Substitutions in a minibinder against a DUF433 protein

The target is a DUF433 domain-containing protein from Acidimicrobiales.

Target sequence: MERITIDPKVMGGVPCLRGLRIPVATVVNMIAGGMTPEQVVDELPPLELDDVRAALRYAADAVADREIPLQPAG

Starting binder sequence: EEEEEEEEESEEEREERERRILKPLIYSEAIEVFGPSDELDEFKELLRGAGEDLKVLKVALAFLRLAAEVEDPEEREEFIEALIEFLRRVAQ

Here is the predicted structure of the unmutated complex.
């Protein structure tokens, strides 16, 4: 089953977990902010540990493929 | 001191503050995950070469924390390899 969904109608098309309104970036930020994967799942009960894993793999690919310095247009 | 500076912190200033918080955490977690090893040294060089992009740092920290929590050694190795490959792809 596809754990990362991209739907323009969901949060502007950002990658989300299983069509939930939970962006991949949110999961990454929560863990990077100090939460363990289990704590993330506990905070967002619809998520599973496999969702956290999928989010990280997706984020890694997205950042690596589009490793773009985040710069304002200009 | 609880002086909330309501000045408009620029995005660059916020990112710099976050980097200063994230980098020590990343190194601490990497020591836990890799131990004293050639892989730890490679990770440090790759991280330095990957730059200080906040997204890169956050992904790296998240991988390290996930690897530290996974009980299955084979899955842990998968995440460690994914992290190394990620950094290699980002680093020049």
């Amino acid at each position: 089953m596809e754990r990362i969904t991209i739907d323009p109608k969901v949060m502007g098309g950002v990658p989300c977990l299983r069509g939930l309104r939970i962006p991949v970036a949110t999961v990454v930020n929560m863990i990077a902010g100090g939460m363990t994967p289990e704590q993330v799942v506990d905070e967002l009960p619809p998520l599973e540990l496999d969702d956290v894993r999928a989010a990280l793999r997706y984020a890694a690919d997205a950042v690596a493929d589009r490793e773009i310095p985040l710069q304002p247009a200009g | 001191e609880e002086e909330e500076e309501e000045e408009e912190e620029s995005e660059e200033e916020r990112e710099e503050r976050e980097r200063r918080i994230l980098k020590p955490l990343i190194y601490s977690e990497a020591i836990e995950v890799f131990g004293p090893s050639d892989e730890l040294d490679e990770f440090k060089e790759l991280l330095r070469g990957a730059g200080e992009d906040l997204k890169v740092l956050k992904v790296a920290l998240a991988f390290l924390r996930l690897a530290a929590e996974v009980e299955d050694p084979e899955e842990r190795e998968e995440f460690i390899e994914a992290l190394i490959e990620f950094l290699r792809r980002v680093a020049q």

All complexes described here are computer models, and the binding outcomes drawn from them are predictions, not measurements.

1. K58I is predicted to strengthen binding. Lys58, on the binder's third helix, hydrogen-bonds to target Asn29 and lies against Ala32, whereas isoleucine only grazes these residues and Val28. Binder Ala62 gains contact with Ala32, while binder Arg65 loses its hydrogen bond to the backbone of target Ile31. These contacts do not readily explain the gain. The mutant becomes the parent sequence.

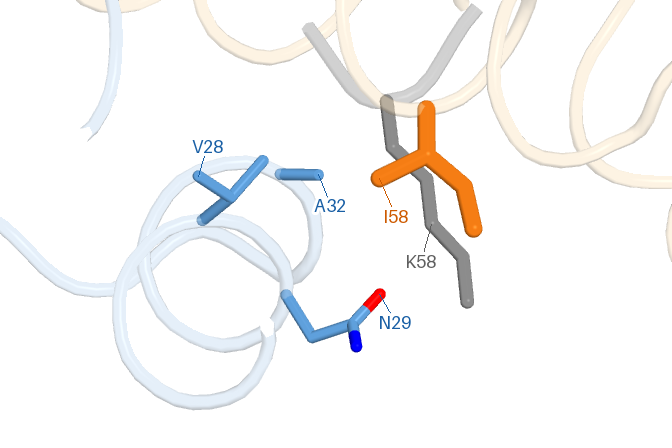
K58I beside target Val28, Asn29 and Ala32, with the old side chain gray, the new one orange and target residues blue. Each close-up shows one of several predicted models, with close polar atoms joined by dashes; some don't hold up in repeat predictions, and the text doesn't count them.

2. F79W is expected to weaken binding greatly. Phe79, on the binder's fourth helix, rests against target Arg53, and with tryptophan the complex cannot be modeled reliably. The larger ring may not fit these surroundings, and the mutant is dropped.

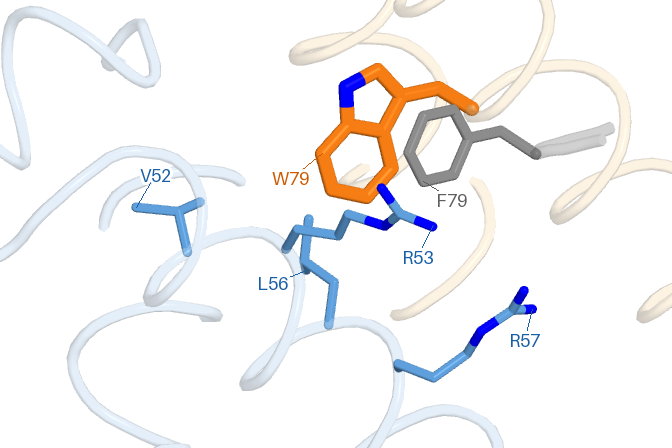
F79W with target Val52, Arg53, Leu56 and Arg57.

3. I58S+F63I is expected to be a much weaker binder, with no dependable placement on the target. Binder Ile58 makes only glancing contacts, but Phe63 covers target Leu56 and Ala60. Losing that ring from a nonpolar patch is a plausible cause, though serine may contribute.

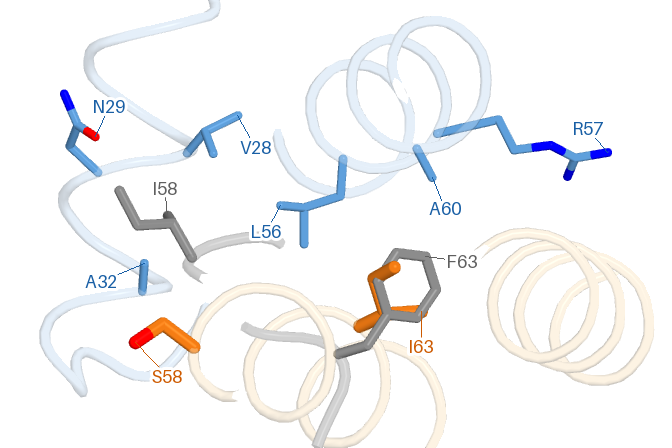
I58S+F63I with target Val28, Asn29, Ala32, Leu56 and Ala60.

4. E8M+R65W is predicted to hurt considerably. Binder Glu8 is in a loop with no lasting target contact, while Arg65 in the parent sequence hydrogen-bonds to the backbone of target Ala32 and lies over Gly34. The mutant's position is uncertain, perhaps because a rigid indole suits this helix end poorly.

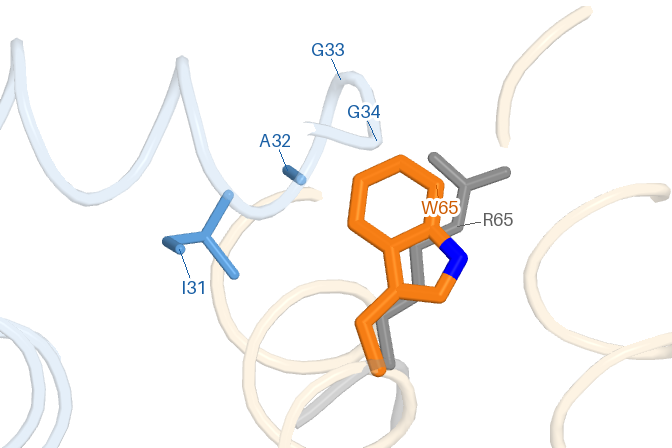
R65W, laid onto the parent's pose, with target Ile31, Ala32, Gly33 and Gly34.

5. L54I+L66F is predicted to strengthen binding greatly. Binder position 54 has no stable target contact with either side chain. Leu66 touches target Pro37 and Leu56, and phenylalanine extends this to Val52 and Arg53. Target Leu56 also gains binder Phe79 as a partner while losing Ala62. The ring probably fills this largely hydrophobic site better, although it is not tested alone. Both substitutions are carried forward.

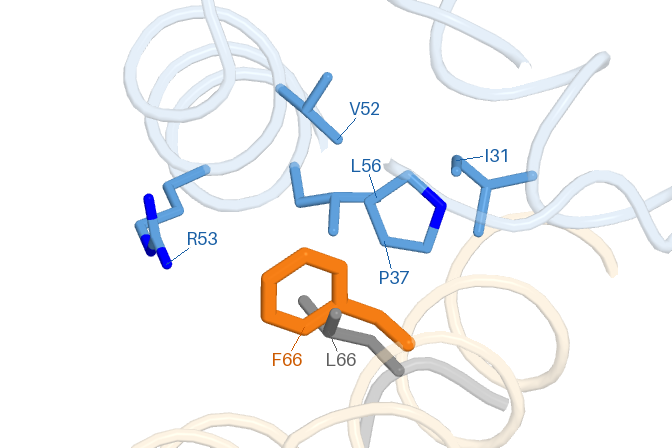
L66F with target Ile31, Pro37, Val52, Arg53 and Leu56.

6. E69S+F79W is expected to help. At binder position 69, serine keeps glutamate's contact with target Pro37, gives up Thr36 and removes a charge. Trp79 meets the same target residues as Phe79 now does: Arg53, Leu56 and Arg57. Its broad face could suit the arginine side chains. Since F79W fared badly in mutant 2, its effect seems to depend on context, perhaps on binder Phe66 or Ser69. This pair joins the parent sequence.

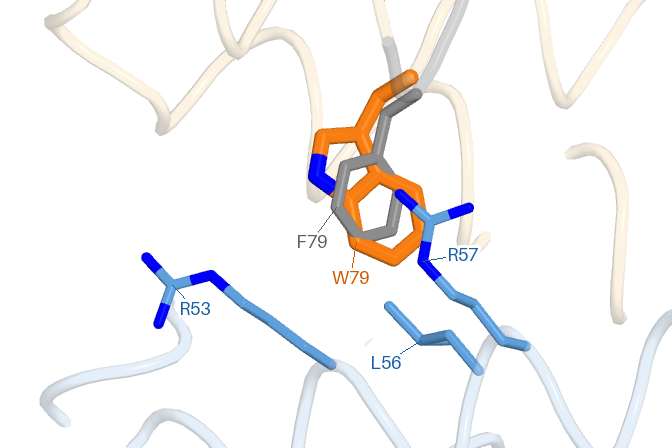
F79W with target Arg53, Leu56 and Arg57.

7. R65H+F66R is predicted to weaken binding sharply, and the model gives no trustworthy arrangement. Histidine may not reproduce binder Arg65's backbone hydrogen bond. Arginine at binder position 66 would bring a positive charge among target Pro37, Val52 and Leu56, next to Arg53, which seems the likelier problem.

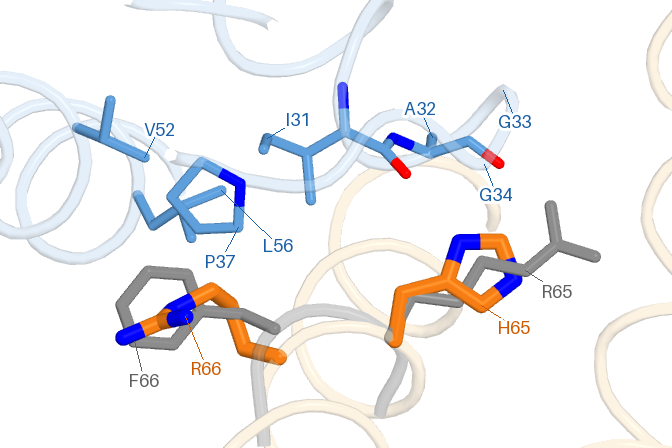
R65H+F66R with target Ile31, Ala32, Gly34, Pro37, Val52 and Leu56.

8. K55D+R65N leaves predicted binding about the same. Binder residue 55 touches target Val63 with either charge. Asn65 loses arginine's contact with target Gly34 but hydrogen-bonds to the backbone of both Ile31 and Ala32. A neutral donor can apparently serve here, but the parent sequence stays.

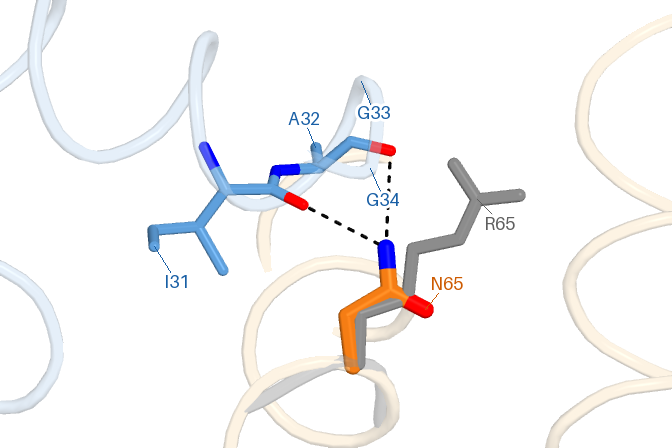
R65N with target Ile31, Ala32, Gly33 and Gly34.

9. E8G+E77K is expected to make little difference. Neither binder position, one in a loop and one on the fourth helix, engages the target consistently before or after. This tolerance at position 8 points toward R65W as the trouble in mutant 4.

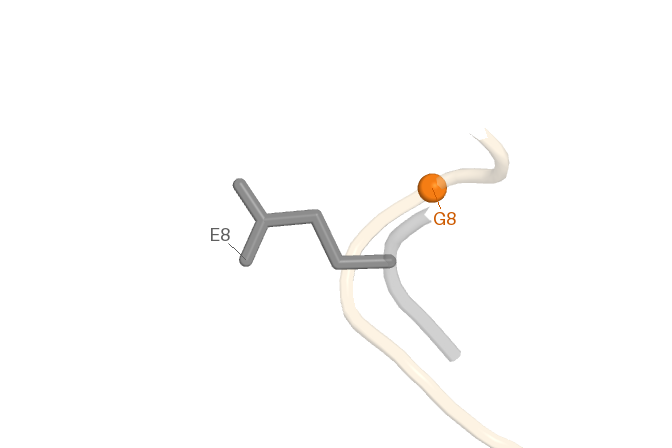
E8G, with no target residue near enough to draw.

10. K55D+E71K is predicted to bind about as well as the parent sequence. Binder Asp55 again retains lysine's contact with target Val63, and the charge reversal at binder loop position 71 makes no lasting contact.

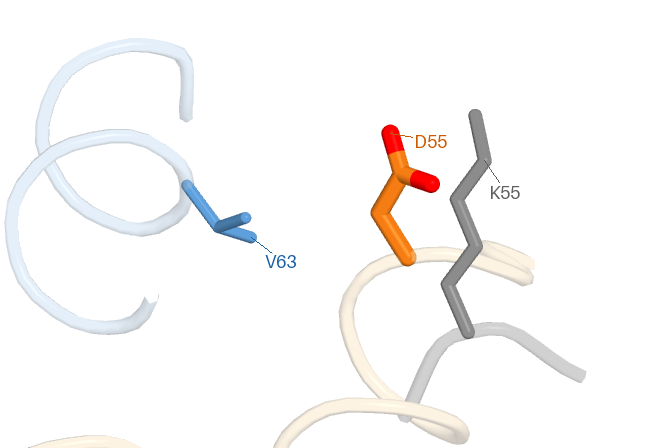
K55D beside target Val63.

11. K55D+D72S is also expected to be neutral. Binder Asp55 still touches target Val63 and here adds a salt bridge to target Arg66, while binder loop residue 72 stays out of the interface. The bridge is absent from the other K55D mutants, so it may be too fleeting to matter.

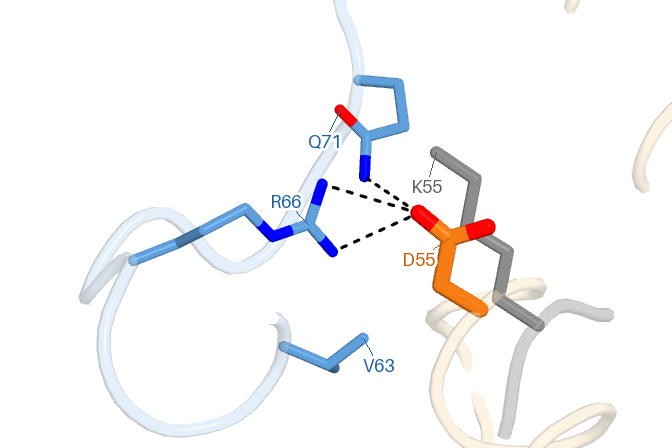
K55D with target Val63, Arg66 and Gln71.

12. R65P+F86V is expected to be a far weaker binder, and its docking is unresolved. Proline cannot donate binder Arg65's hydrogen bond and is likely to distort the third helix. Valine is probably too short to replace binder Phe86 across target Ala60, Val63 and Ala64. Either could account for the loss.

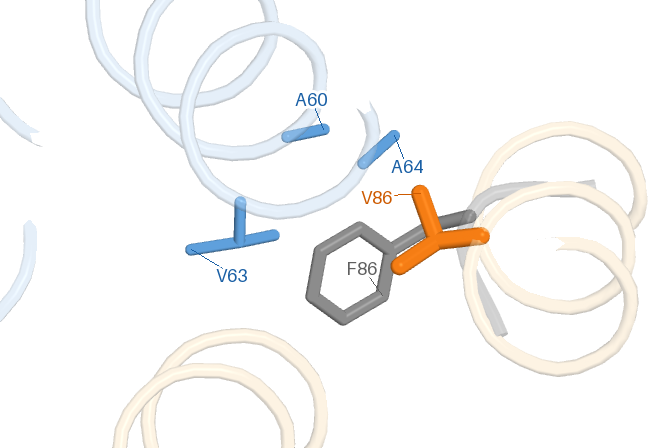
F86V with target Ala60, Val63 and Ala64.

13. F63K+F86V is predicted to hurt severely, again without a reliable complex. The binder loses both aromatic rings that meet target Ala60, and lysine would put a charge beside target Leu56. Stripping this nonpolar face is the probable cause, though the two effects cannot be separated.

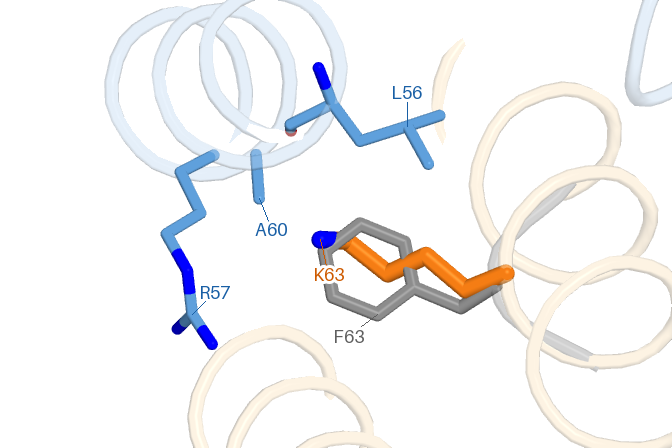
F63K, laid onto the parent's pose, with target Leu56, Arg57 and Ala60.

14. L61Y+F66L is predicted to weaken binding greatly. Binder Tyr61 touches target Ala32 as leucine does, but Leu66 keeps only Pro37 and Leu56, losing Val52 and Arg53. Binder Ala62 regains target Leu56, and Arg65 shifts its backbone hydrogen bond from target Ala32 to Gly34. This mirrors mutant 5 and supports the case for Phe66, though tyrosine may share the blame.

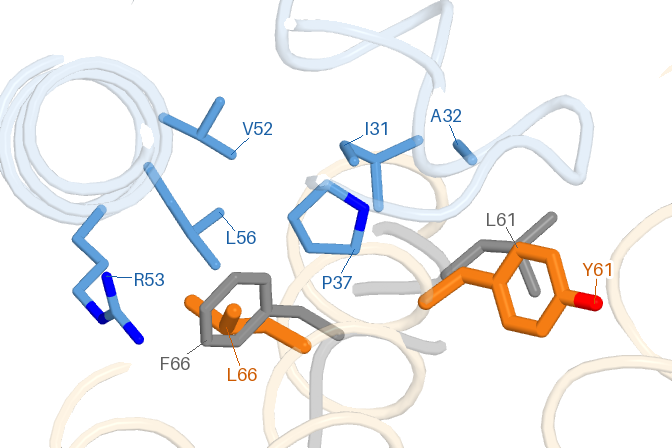
L61Y+F66L with target Ala32, Pro37, Val52, Arg53 and Leu56.

15. E71K alone has essentially no predicted effect on binding. Neither glutamate nor lysine in this binder loop holds a contact with the target, in keeping with mutant 10.

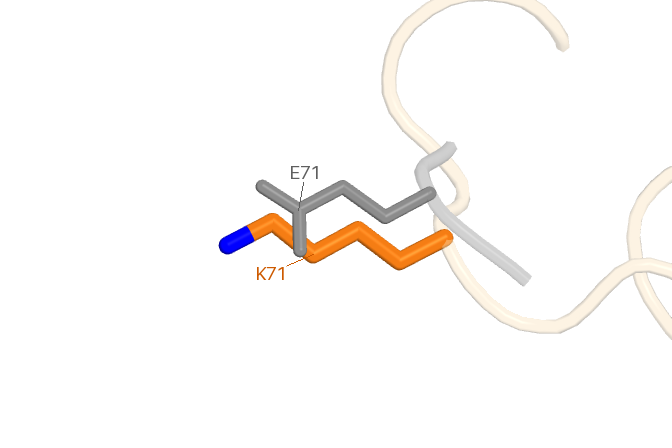
E71K, with no target residue close enough to show.

16. L61I+F86W is expected to be a weaker binder. Binder Ile61 preserves the contact with target Ala32. Trp86 stays against target Ala60 and hydrogen-bonds to its backbone, but loses Val63 and Ala64, and binder Lys55 also leaves Val63. The new bond may not repay the lost nonpolar contact.

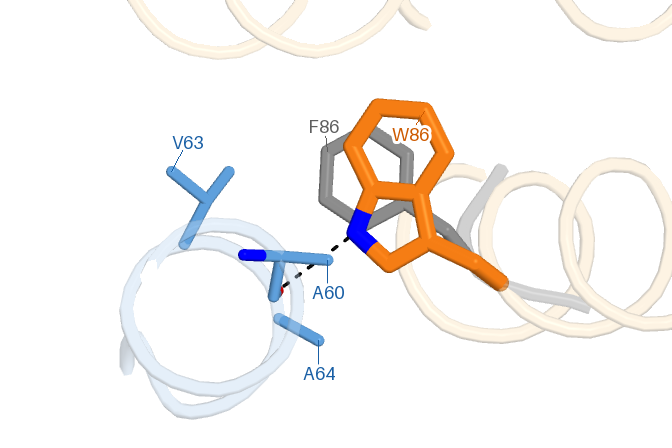
F86W with target Ala60, Val63 and Ala64.

17. R65T+E75V is predicted to hurt badly. Binder Thr65 touches target Ile31 and Gly34 but makes no backbone hydrogen bond. Valine removes binder Glu75's salt bridge to target Arg53, and binder Ser69 loses target Pro37. Two polar anchors go together, and both new residues are beta-branched, which helices tend to disfavor, so several causes are possible.

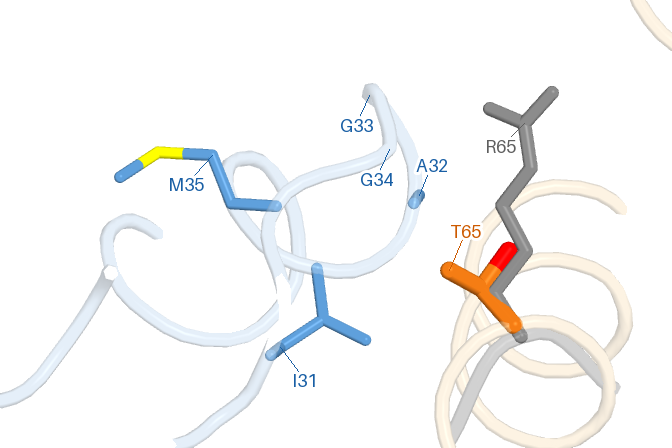
R65T with target Ile31, Ala32, Gly33, Gly34 and Met35.

18. F86E is expected to weaken binding. Glutamate keeps only target Ala60 of the ring's three partners and sits near the like charge of target Asp61. Binder Val56 replaces Lys55 against target Val63. Reduced hydrophobic cover and charge repulsion probably both contribute.

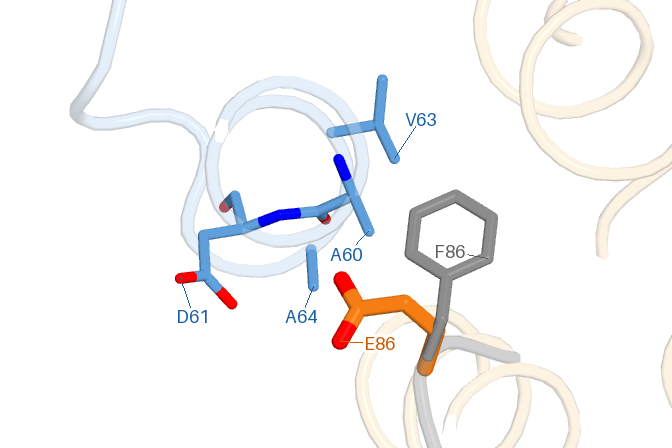
F86E with target Ala60, Asp61, Val63 and Ala64.

The best design is mutant 6, which carries L54I+K58I+L66F+E69S+F79W. Its interface is modeled with confidence, and it is predicted to bind far more strongly than the starting binder.

Final binder sequence: EEEEEEEEESEEEREERERRILKPLIYSEAIEVFGPSDELDEFKELLRGAGEDIKVLIVALAFLRFAASVEDPEEREEWIEALIEFLRRVAQ

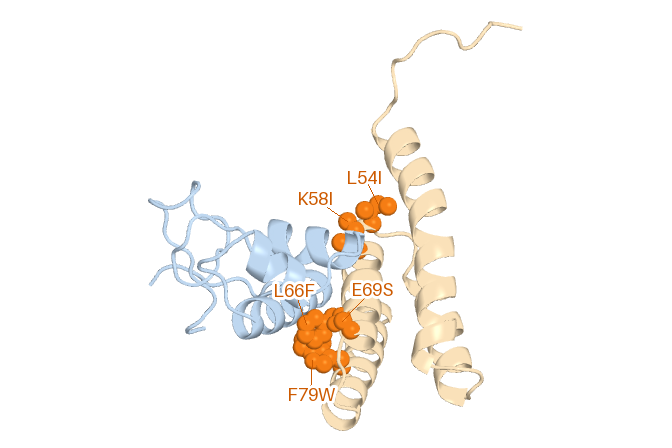
The final complex, with the target pale blue, the binder pale orange and the substituted side chains as orange spheres.

The predictions favor aromatic cover of the target's helical face by the binder's third and fourth helices. Phenylalanine suits binder position 66, against target Pro37, Val52, Arg53 and Leu56; position 63, against Leu56 and Ala60; and position 86, against Ala60, Val63 and Ala64. Tryptophan at binder position 79 is favored only in the later background, with Phe66 and Ser69. Binder Val59, Leu61, Ala62 and Val90 supply further nonpolar contact, and isoleucine is preferred to lysine at 58.

Around this core, the models favor a side chain at binder position 65 that hydrogen-bonds to the backbone near target Ala32, either arginine or asparagine. They also retain salt bridges from binder Glu75 to target Arg53 and from binder Arg89 to target Asp61, though neither is tested alone. Smaller or charged replacements for the three phenylalanines are best avoided, as are tryptophan at 86 and tryptophan, histidine, proline or threonine at 65, with the caveat that most of this evidence comes from paired substitutions. The charge changes tried at binder positions 8, 55, 71, 72 and 77 offer little predicted gain.